A proline on a strand, with binder side chains gathered around it, is the most distinctive residue of this site on the DNA mismatch repair protein MutT from the Rhizobium/Agrobacterium group. The binder is a 70-residue minibinder. All structures and outcomes here come from computation, not from experiment.

Target sequence: MLTSNISEWPAERAIFPVLHVDLRVVDALHPYALAERARIAANWDEEFAANPALYDNPMLLPRAVTISDGVISGETHVVPYSAFLLWRKTRPVTSAIHLFSLPVIVSSDGAVVAIRMGGHTSNPGRVYCAAGSLDPGDIRDGVCDLDGNMAREVMEETGLALADARSVSGFHALHDRGVITVFRVYHFAETAEQLIERIAAHIAVDPEPEIDEALAIRNADPGQHPYLPFMPLILEWVFAHMR

Starting binder: MSDLQFLIEFMYSHGKGRPSRKSKRIFLAFYFKGEDIAVRLREAYEKSGLSYADFIDSMSDEELEEFLRR

Structure prediction before any mutation:
Amino acid sequence: MLTSNISEWPAERAIFPVLHVDLRVVDALHPYALAERARIAANWDEEFAANPALYDNPMLLPRAVTISDGVISGETHVVPYSAFLLWRKTRPVTSAIHLFSLPVIVSSDGAVVAIRMGGHTSNPGRVYCAAGSLDPGDIRDGVCDLDGNMAREVMEETGLALADARSVSGFHALHDRGVITVFRVYHFAETAEQLIERIAAHIAVDPEPEIDEALAIRNADPGQHPYLPFMPLILEWVFAHMR
Amino acid sequence: MSDLQFLIEFMYSHGKGRPSRKSKRIFLAFYFKGEDIAVRLREAYEKSGLSYADFIDSMSDEELEEFLRR
Repeated sequence: MLTSNISEWPAERAIFPVLHVDLRVVDALHPYALAERARIAANWDEEFAANPALYDNPMLLPRAVTISDGVISGETHVVPYSAFLLWRKTRPVTSAIHLFSLPVIVSSDGAVVAIRMGGHTSNPGRVYCAAGSLDPGDIRDGVCDLDGNMAREVMEETGLALADARSVSGFHALHDRGVITVFRVYHFAETAEQLIERIAAHIAVDPEPEIDEALAIRNADPGQHPYLPFMPLILEWVFAHMR
Repeated sequence: MSDLQFLIEFMYSHGKGRPSRKSKRIFLAFYFKGEDIAVRLREAYEKSGLSYADFIDSMSDEELEEFLRR
């Protein structure tokens, strides 16, 4: 039976602390992806026709996730990205769950440094923290390496090294309609202007940039930018807890 | 090692954190067309005596297409 324990979690959209995440990779095809094989292929043809910049890369999609005593635990599978695209459209949370990690970069002058997605991406024009799906390259000893994923995605998209942060928070998370966002706050020694300048230099030399620009966000007003759905909640929390 | 585990290791054989275009196509064919592809790939790889990376690099686009057709 394909079930999620998401209903036993804290309230949706509420942020809560996480001690660690233990997602184990299952050596089997994802039951949802097998059951929906034909619909996944048909939806991919439609999505690709509408956005030829999409690519059907392997990624990790959990089947079942639980929380107990501050530990998020579960089983995840390697699937084609096209399986996630159908899942995201229909949200069958009893069949699969989406989990990803989000590095929140905070400058020395107290801004959240975010990015705006390019027009040739899966979320064109949207604003969020540089991040991406977990993929098989993030598997370490059969378990997902969330910190490694965050560092890789930030380096690829922005040119920043998360290892250069002067401090890093513990994990926090929220969930909304079967998507679990696990985030950490990385405090950098540079000002927002310095970080944005570095990201702009990276974009300028990237032959295939995924982001248009970096932005300094200095308050939690959700109306400032076309945020992805989790961003306003995270911004509110970060600005309340940074002091 | 299972066929799925073999394909995952095969995709990431270059150690770059990204799969090659050829290995991605083999993964998708396995996922949508069946397990036979992993068995055939493993047999060809073992016969070659090459590393994963060298084996993938040795496969032309035409050889890949013929491989996937079966």

## Variant 1

What is the expected outcome of I8V with F27M? Probably weaker binding than the starting design, which is retained. The binder's Ile8, in helix 1, packs on target Val78, while Phe27, in helix 2, covers target Pro58, Val78, Val79 and Pro80. The variant cannot be placed reliably. Shortening one side chain and removing the other's ring may leave this hydrophobic patch poorly filled.

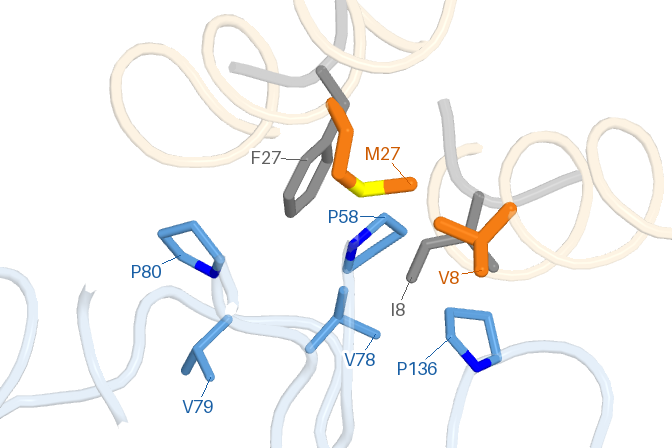
I8V and F27M near target Pro58, Val78 and Pro80, with old side chains gray, new ones orange and target residues blue. In every panel, a dashed line is a polar contact in that particular model; the text goes by what most predictions agree on, which may be fewer bonds.

## Variant 2

Should Q5R with K24R bind worse than the best design so far? No, it is predicted to bind far better, and both mutations carry forward. In helix 1, Gln5 rested on target Asp27, which Arg5 only grazes. In helix 2, Arg24 keeps the lysine's hydrogen bond to target Asn57 and shifts its packing from Pro58 to Asp56. Both arginines lie near aspartates, so charge pairing may help, though their contributions cannot be separated.

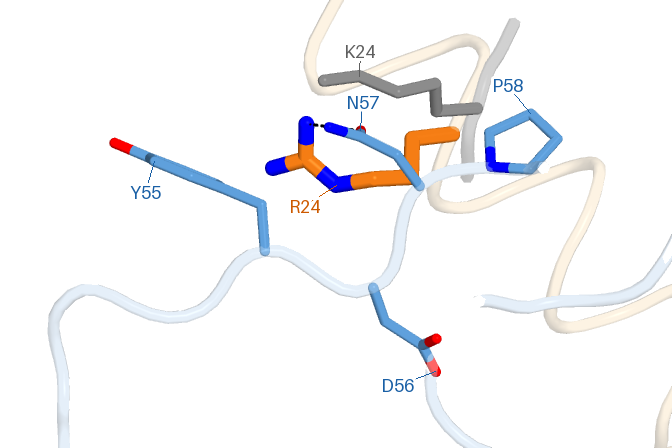
K24R beside target Asp56, Asn57 and Pro58.

## Variant 3

Where does R5Q with R24M land relative to the best design so far? Far below it in predicted binding. Binder position 5 skims target Asp27 either way. Met24 packs on target Asn57 and Pro58 but loses the Asn57 hydrogen bond and the Asp56 contact, while binder Leu28 gains target Pro80. Removing both positive charges plausibly weakens the match to the target's aspartates.

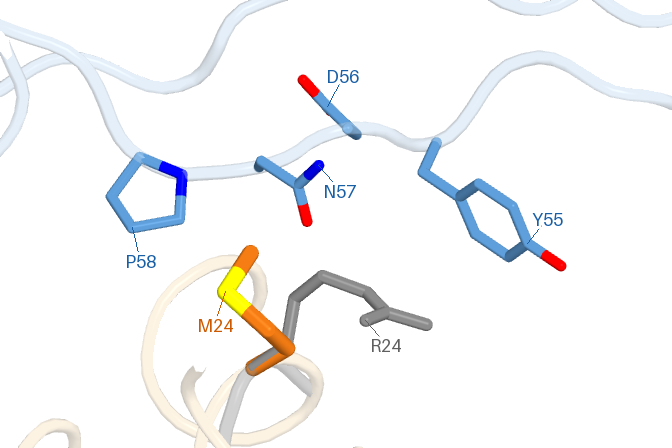
R24M beside target Asp56, Asn57 and Pro58.

## Variant 4

Assume L4F and R5Y are introduced: is binding predicted to drop? Yes, sharply. In helix 1, Leu4 lies on target Ala28 and Leu29, whereas Phe4 lies on Leu29 and Val78. Tyr5 packs on target Asp27 but has no charge to offer. Binder Leu28 gains target Pro80, yet Tyr31 loses its backbone hydrogen bond to target Arg37 and Phe32 leaves target Ile40. The added bulk may be displacing helix 2.

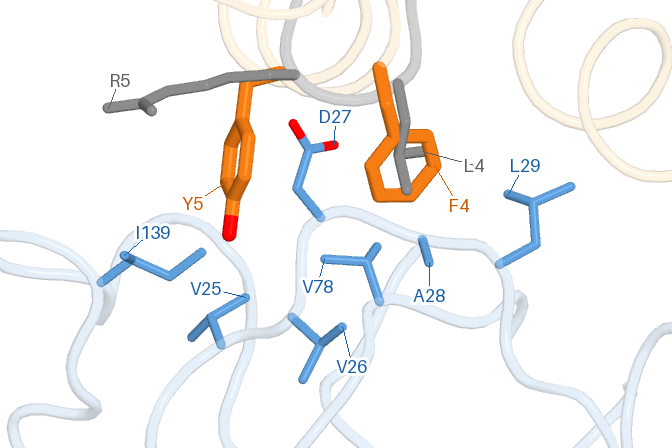
L4F and R5Y near target Asp27, Ala28, Leu29 and Val78.

## Variant 5

What should L4I with L28I do to binding? It is expected to weaken it greatly. Ile4 keeps target Ala28 and Leu29 and adds Asp27. In helix 2, Ile28 keeps target Asp56 and adds Pro80, and binder Arg24 gains target Pro58. These contacts do not explain the loss, although isoleucine, branched close to the backbone, generally suits helices less well than leucine.

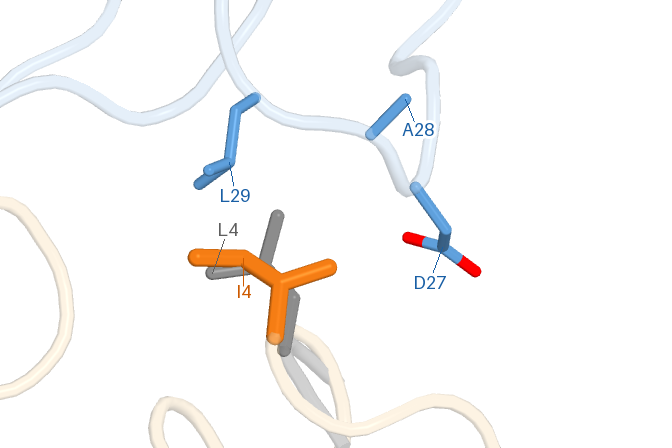
L4I against target Asp27, Ala28 and Leu29.

## Variant 6

Would L4Q with Y12K bind worse than the best design so far? Yes, far worse by prediction, and no dependable binding arrangement emerges. Leu4 had covered target Ala28 and Leu29, and Tyr12, also in helix 1, had rested on target Pro136 and Gly137. Polar, flexible replacements probably suit these nonpolar surfaces poorly, though either mutation could be responsible.

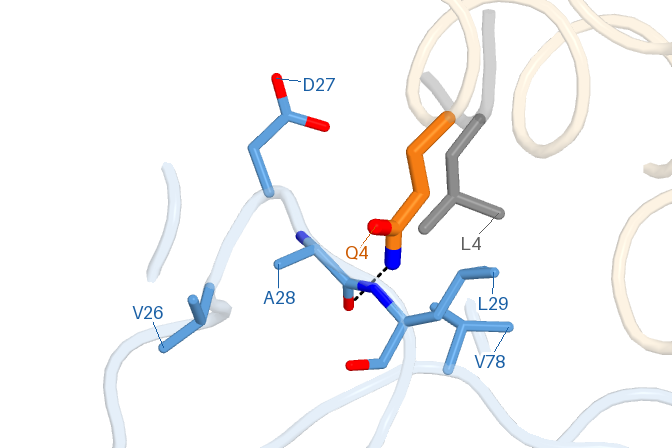
L4Q near target Ala28, Leu29 and Val78.

## Variant 7

How does K16R with Y31F compare with the best design so far? Its predicted binding is on par, and neither mutation is kept. In a binder loop, Arg16 reaches target Arg152, where the lysine had no stable partner. In helix 2, Phe31 loses the tyrosine's hydrogen bonds to the backbone of target His30 and Val78, along with the Val79 contact. It still packs on target Leu29, Ala33 and Pro80, and now also on Arg37, to which its backbone remains bonded. The ring may matter more than the hydroxyl, unless Arg16 masks a loss.

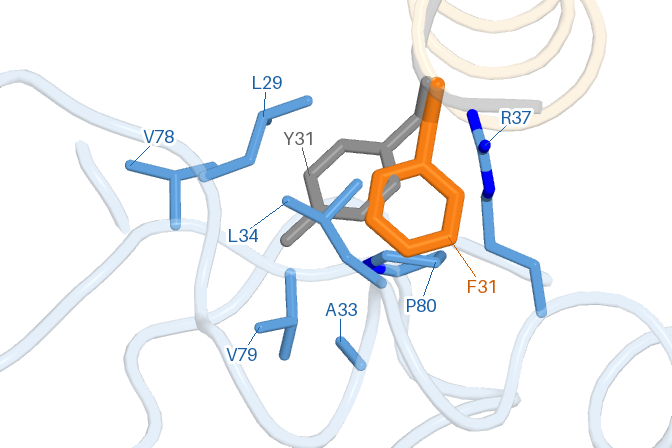
Y31F among target Leu29, Ala33, Arg37 and Pro80.

## Variant 8

If S2Y and Y12E are introduced, is binding predicted to fall? Yes, steeply, and the binder's placement becomes uncertain. Ser2, in the opening loop, had hydrogen-bonded to target Asp27, which a much larger tyrosine may be unable to do. Glu12 replaces the ring on target Pro136 and Gly137 with a negative charge near target Asp135, a plausible source of repulsion.

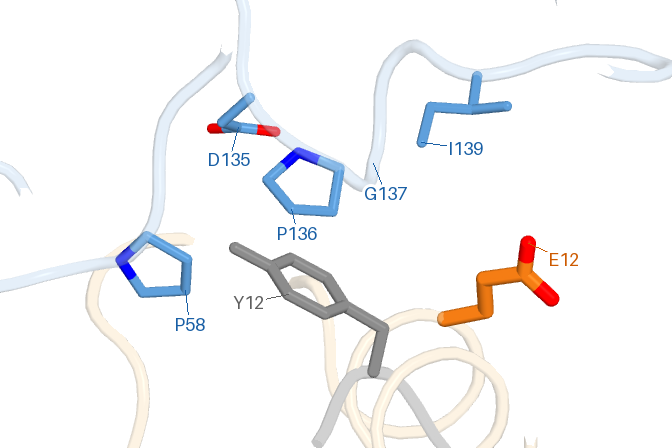
Y12E near target Asp135, Pro136 and Gly137, with the variant laid onto the earlier design's pose.

## Variant 9

What is the expected outcome of F30Y with Y31S? Probably much weaker binding, with no trustworthy model of the complex. In helix 2, Phe30 only brushed target Leu29, whereas Tyr31 filled the space among target Leu29, Ala33, Val79 and Pro80. Serine is too small to do that, making the missing ring the likelier cause, though F30Y is not tested alone.

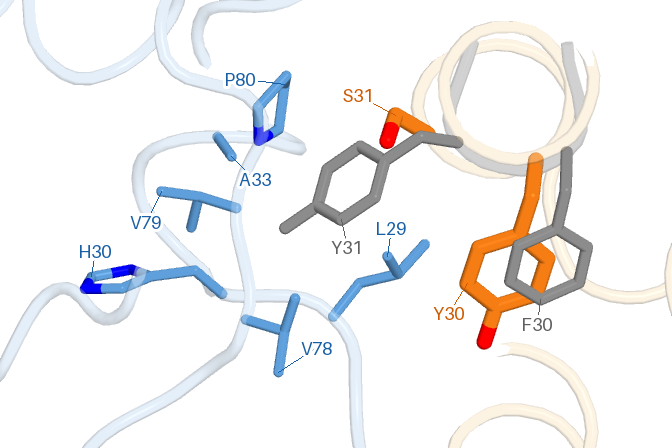
F30Y and Y31S near target Leu29, His30, Ala33 and Pro80.

## Variant 10

Should P19G with R24K bind worse than the best design so far? Yes, it is predicted to be far worse. Binder Pro19, in a loop, packs on target Pro58, a contact that Gly19 loses. Lys24 still hydrogen-bonds to target Asn57 but trades Asp56 for Pro58. Binder Met11 gains target Pro136, and Tyr31 loses its bond to the target's Val78 backbone. A looser loop, the loss of arginine's broad charged tip, or both could account for the decline.

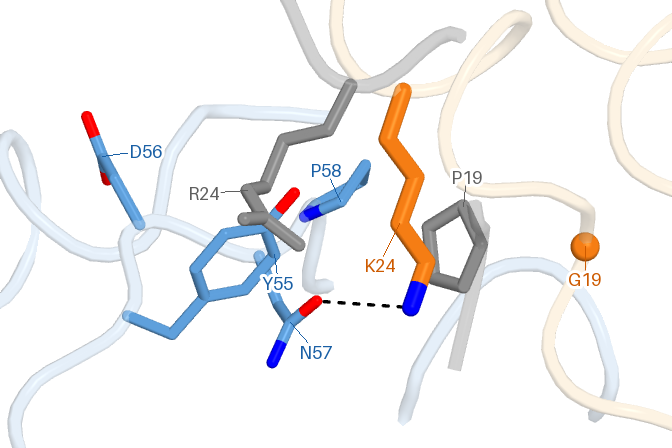
P19G and R24K near target Asp56, Asn57 and Pro58.

## Variant 11

Where does L4F with L28I stand against the best design so far? Far below it in expected binding. Phe4 leaves target Ala28 and touches Asp27, Leu29 and Val78, while Ile28 adds target Pro80 to Asp56. As in the earlier L4F variant, binder Tyr31 loses its backbone hydrogen bond to target Arg37. The recurrence suggests that a ring at position 4 shifts the binder, although L28I has also appeared in a poorer variant.

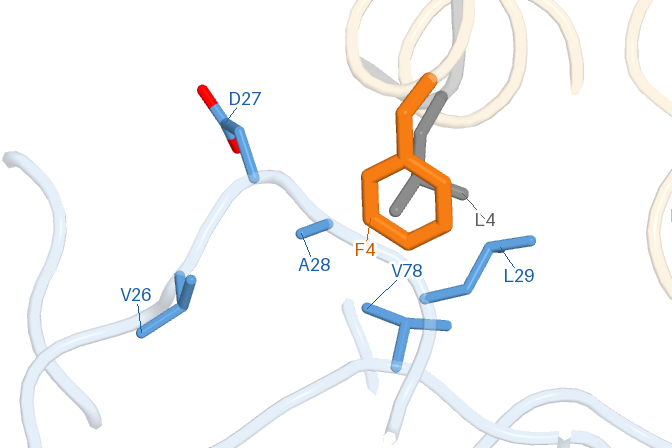
L4F near target Asp27, Ala28, Leu29 and Val78.

## Variant 12

Suppose S2P and F32M are introduced: is binding predicted to drop? Yes, by a wide margin, and the model settles on no convincing fit. Proline lacks the hydroxyl and backbone NH available to Ser2 for bonding to target Asp27. Phe32, in helix 2, had packed on target Arg37, Ile40 and Pro80, a surface that flexible methionine may cover less well.

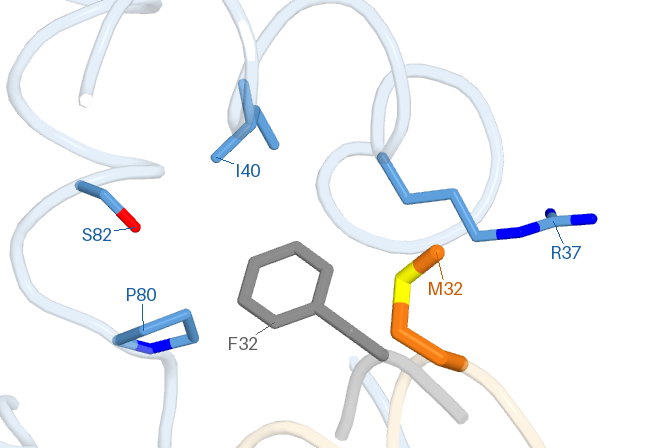
F32M near target Arg37, Ile40 and Pro80.

## Variant 13

What is R24D with L28Y expected to do? Probably diminish binding. Asp24 still packs on target Asp56 and Asn57, but hydrogen-bonds to the Asp56 backbone in place of Asn57. Tyr28 only grazes target Ala41, Asp56 and Ser82, where leucine had packed on Asp56. Binder Arg21 picks up target Tyr55 and bonds to the backbone of target Pro52 and Leu54, which may partly offset placing one aspartate beside another.

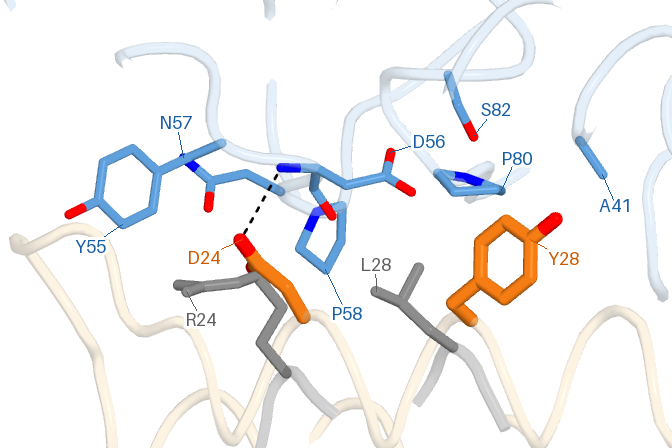
R24D and L28Y near target Ala41, Asp56, Asn57 and Ser82.

## Variant 14

Would A44L with Y52K bind worse than the best design so far? No, it is predicted to bind better, and both mutations carry forward. Binder positions 44 and 52, in helices 3 and 4, have no lasting target contact before or after, and binder Phe27 actually loses target Val79 and Pro80. The contacts leave the gain unexplained, though an effect on the binder's own fold is possible.

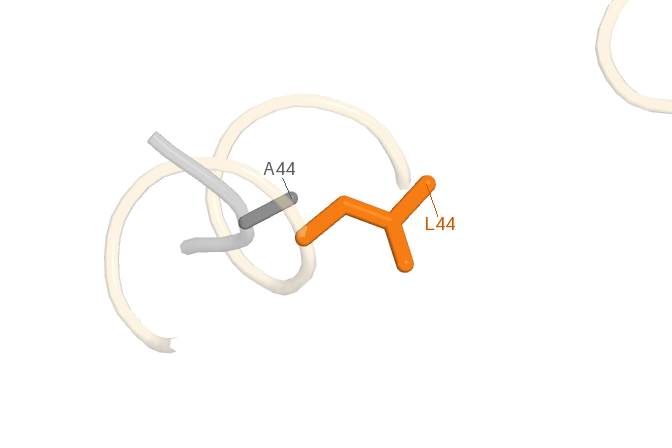
A44L, with no target residue close enough to be drawn.

## Variant 15

Where does D3N with R21E land relative to the best design so far? Above it in predicted binding, so both mutations are kept. Binder position 3, in helix 1, stays off the interface. In helix 2, Arg21 had no regular partner, but Glu21 packs on and hydrogen-bonds to target Tyr55. Binder Arg24 now does the same and bonds to the target's Asp56 backbone, giving up its Asn57 bond. This polar network plausibly explains the gain, though D3N may contribute.

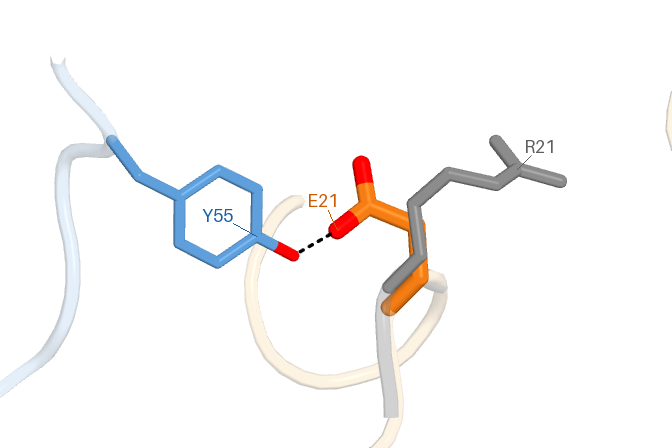
R21E beside target Tyr55.

## What this target wants

The best design overall carries D3N, Q5R, R21E, K24R, A44L and Y52K. It is predicted to bind far better than the start, with a confidently modelled interface.

Final binder: MSNLRFLIEFMYSHGKGRPSEKSRRIFLAFYFKGEDIAVRLRELYEKSGLSKADFIDSMSDEELEEFLRR

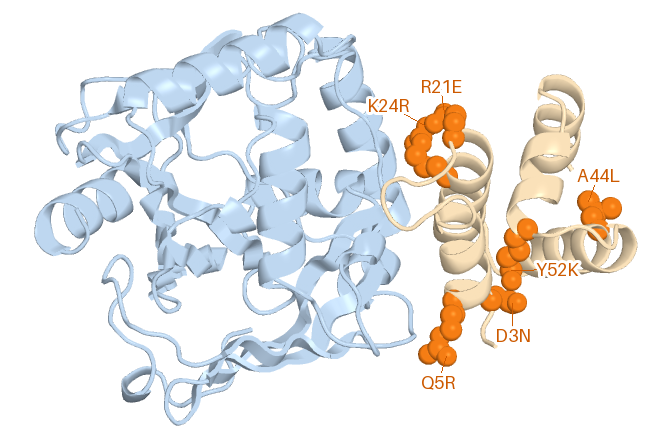
The final complex, with the target pale blue, the binder pale orange and side chains that differ from the start as orange spheres.

Because the mutations came in pairs, preferences at single positions remain inferences. The predictions favor a hydrophobic core on target Leu29, Pro58, Val78 and Pro80, supplied by the binder's Leu4, Ile8, Met11, Pro19 and aromatic rings at 27, 31 and 32. Binder Tyr12 extends it to target Pro136 and Gly137. At position 31, phenylalanine appears tolerable.

Around this core, they favor matched polar groups. Binder Ser2 hydrogen-bonds to target Asp27, with which Arg5 forms a salt bridge in the final model. Binder Glu21 and Arg24 engage target Tyr55, and Arg24 and Leu28 meet target Asp56.

The predictions argue against shrinking the core side chains, putting a charge at binder position 12, or replacing Leu4, Leu28 or Arg24 with the alternatives tried. Extra contacts alone are a poor guide, since several variants gain them and still lose predicted binding.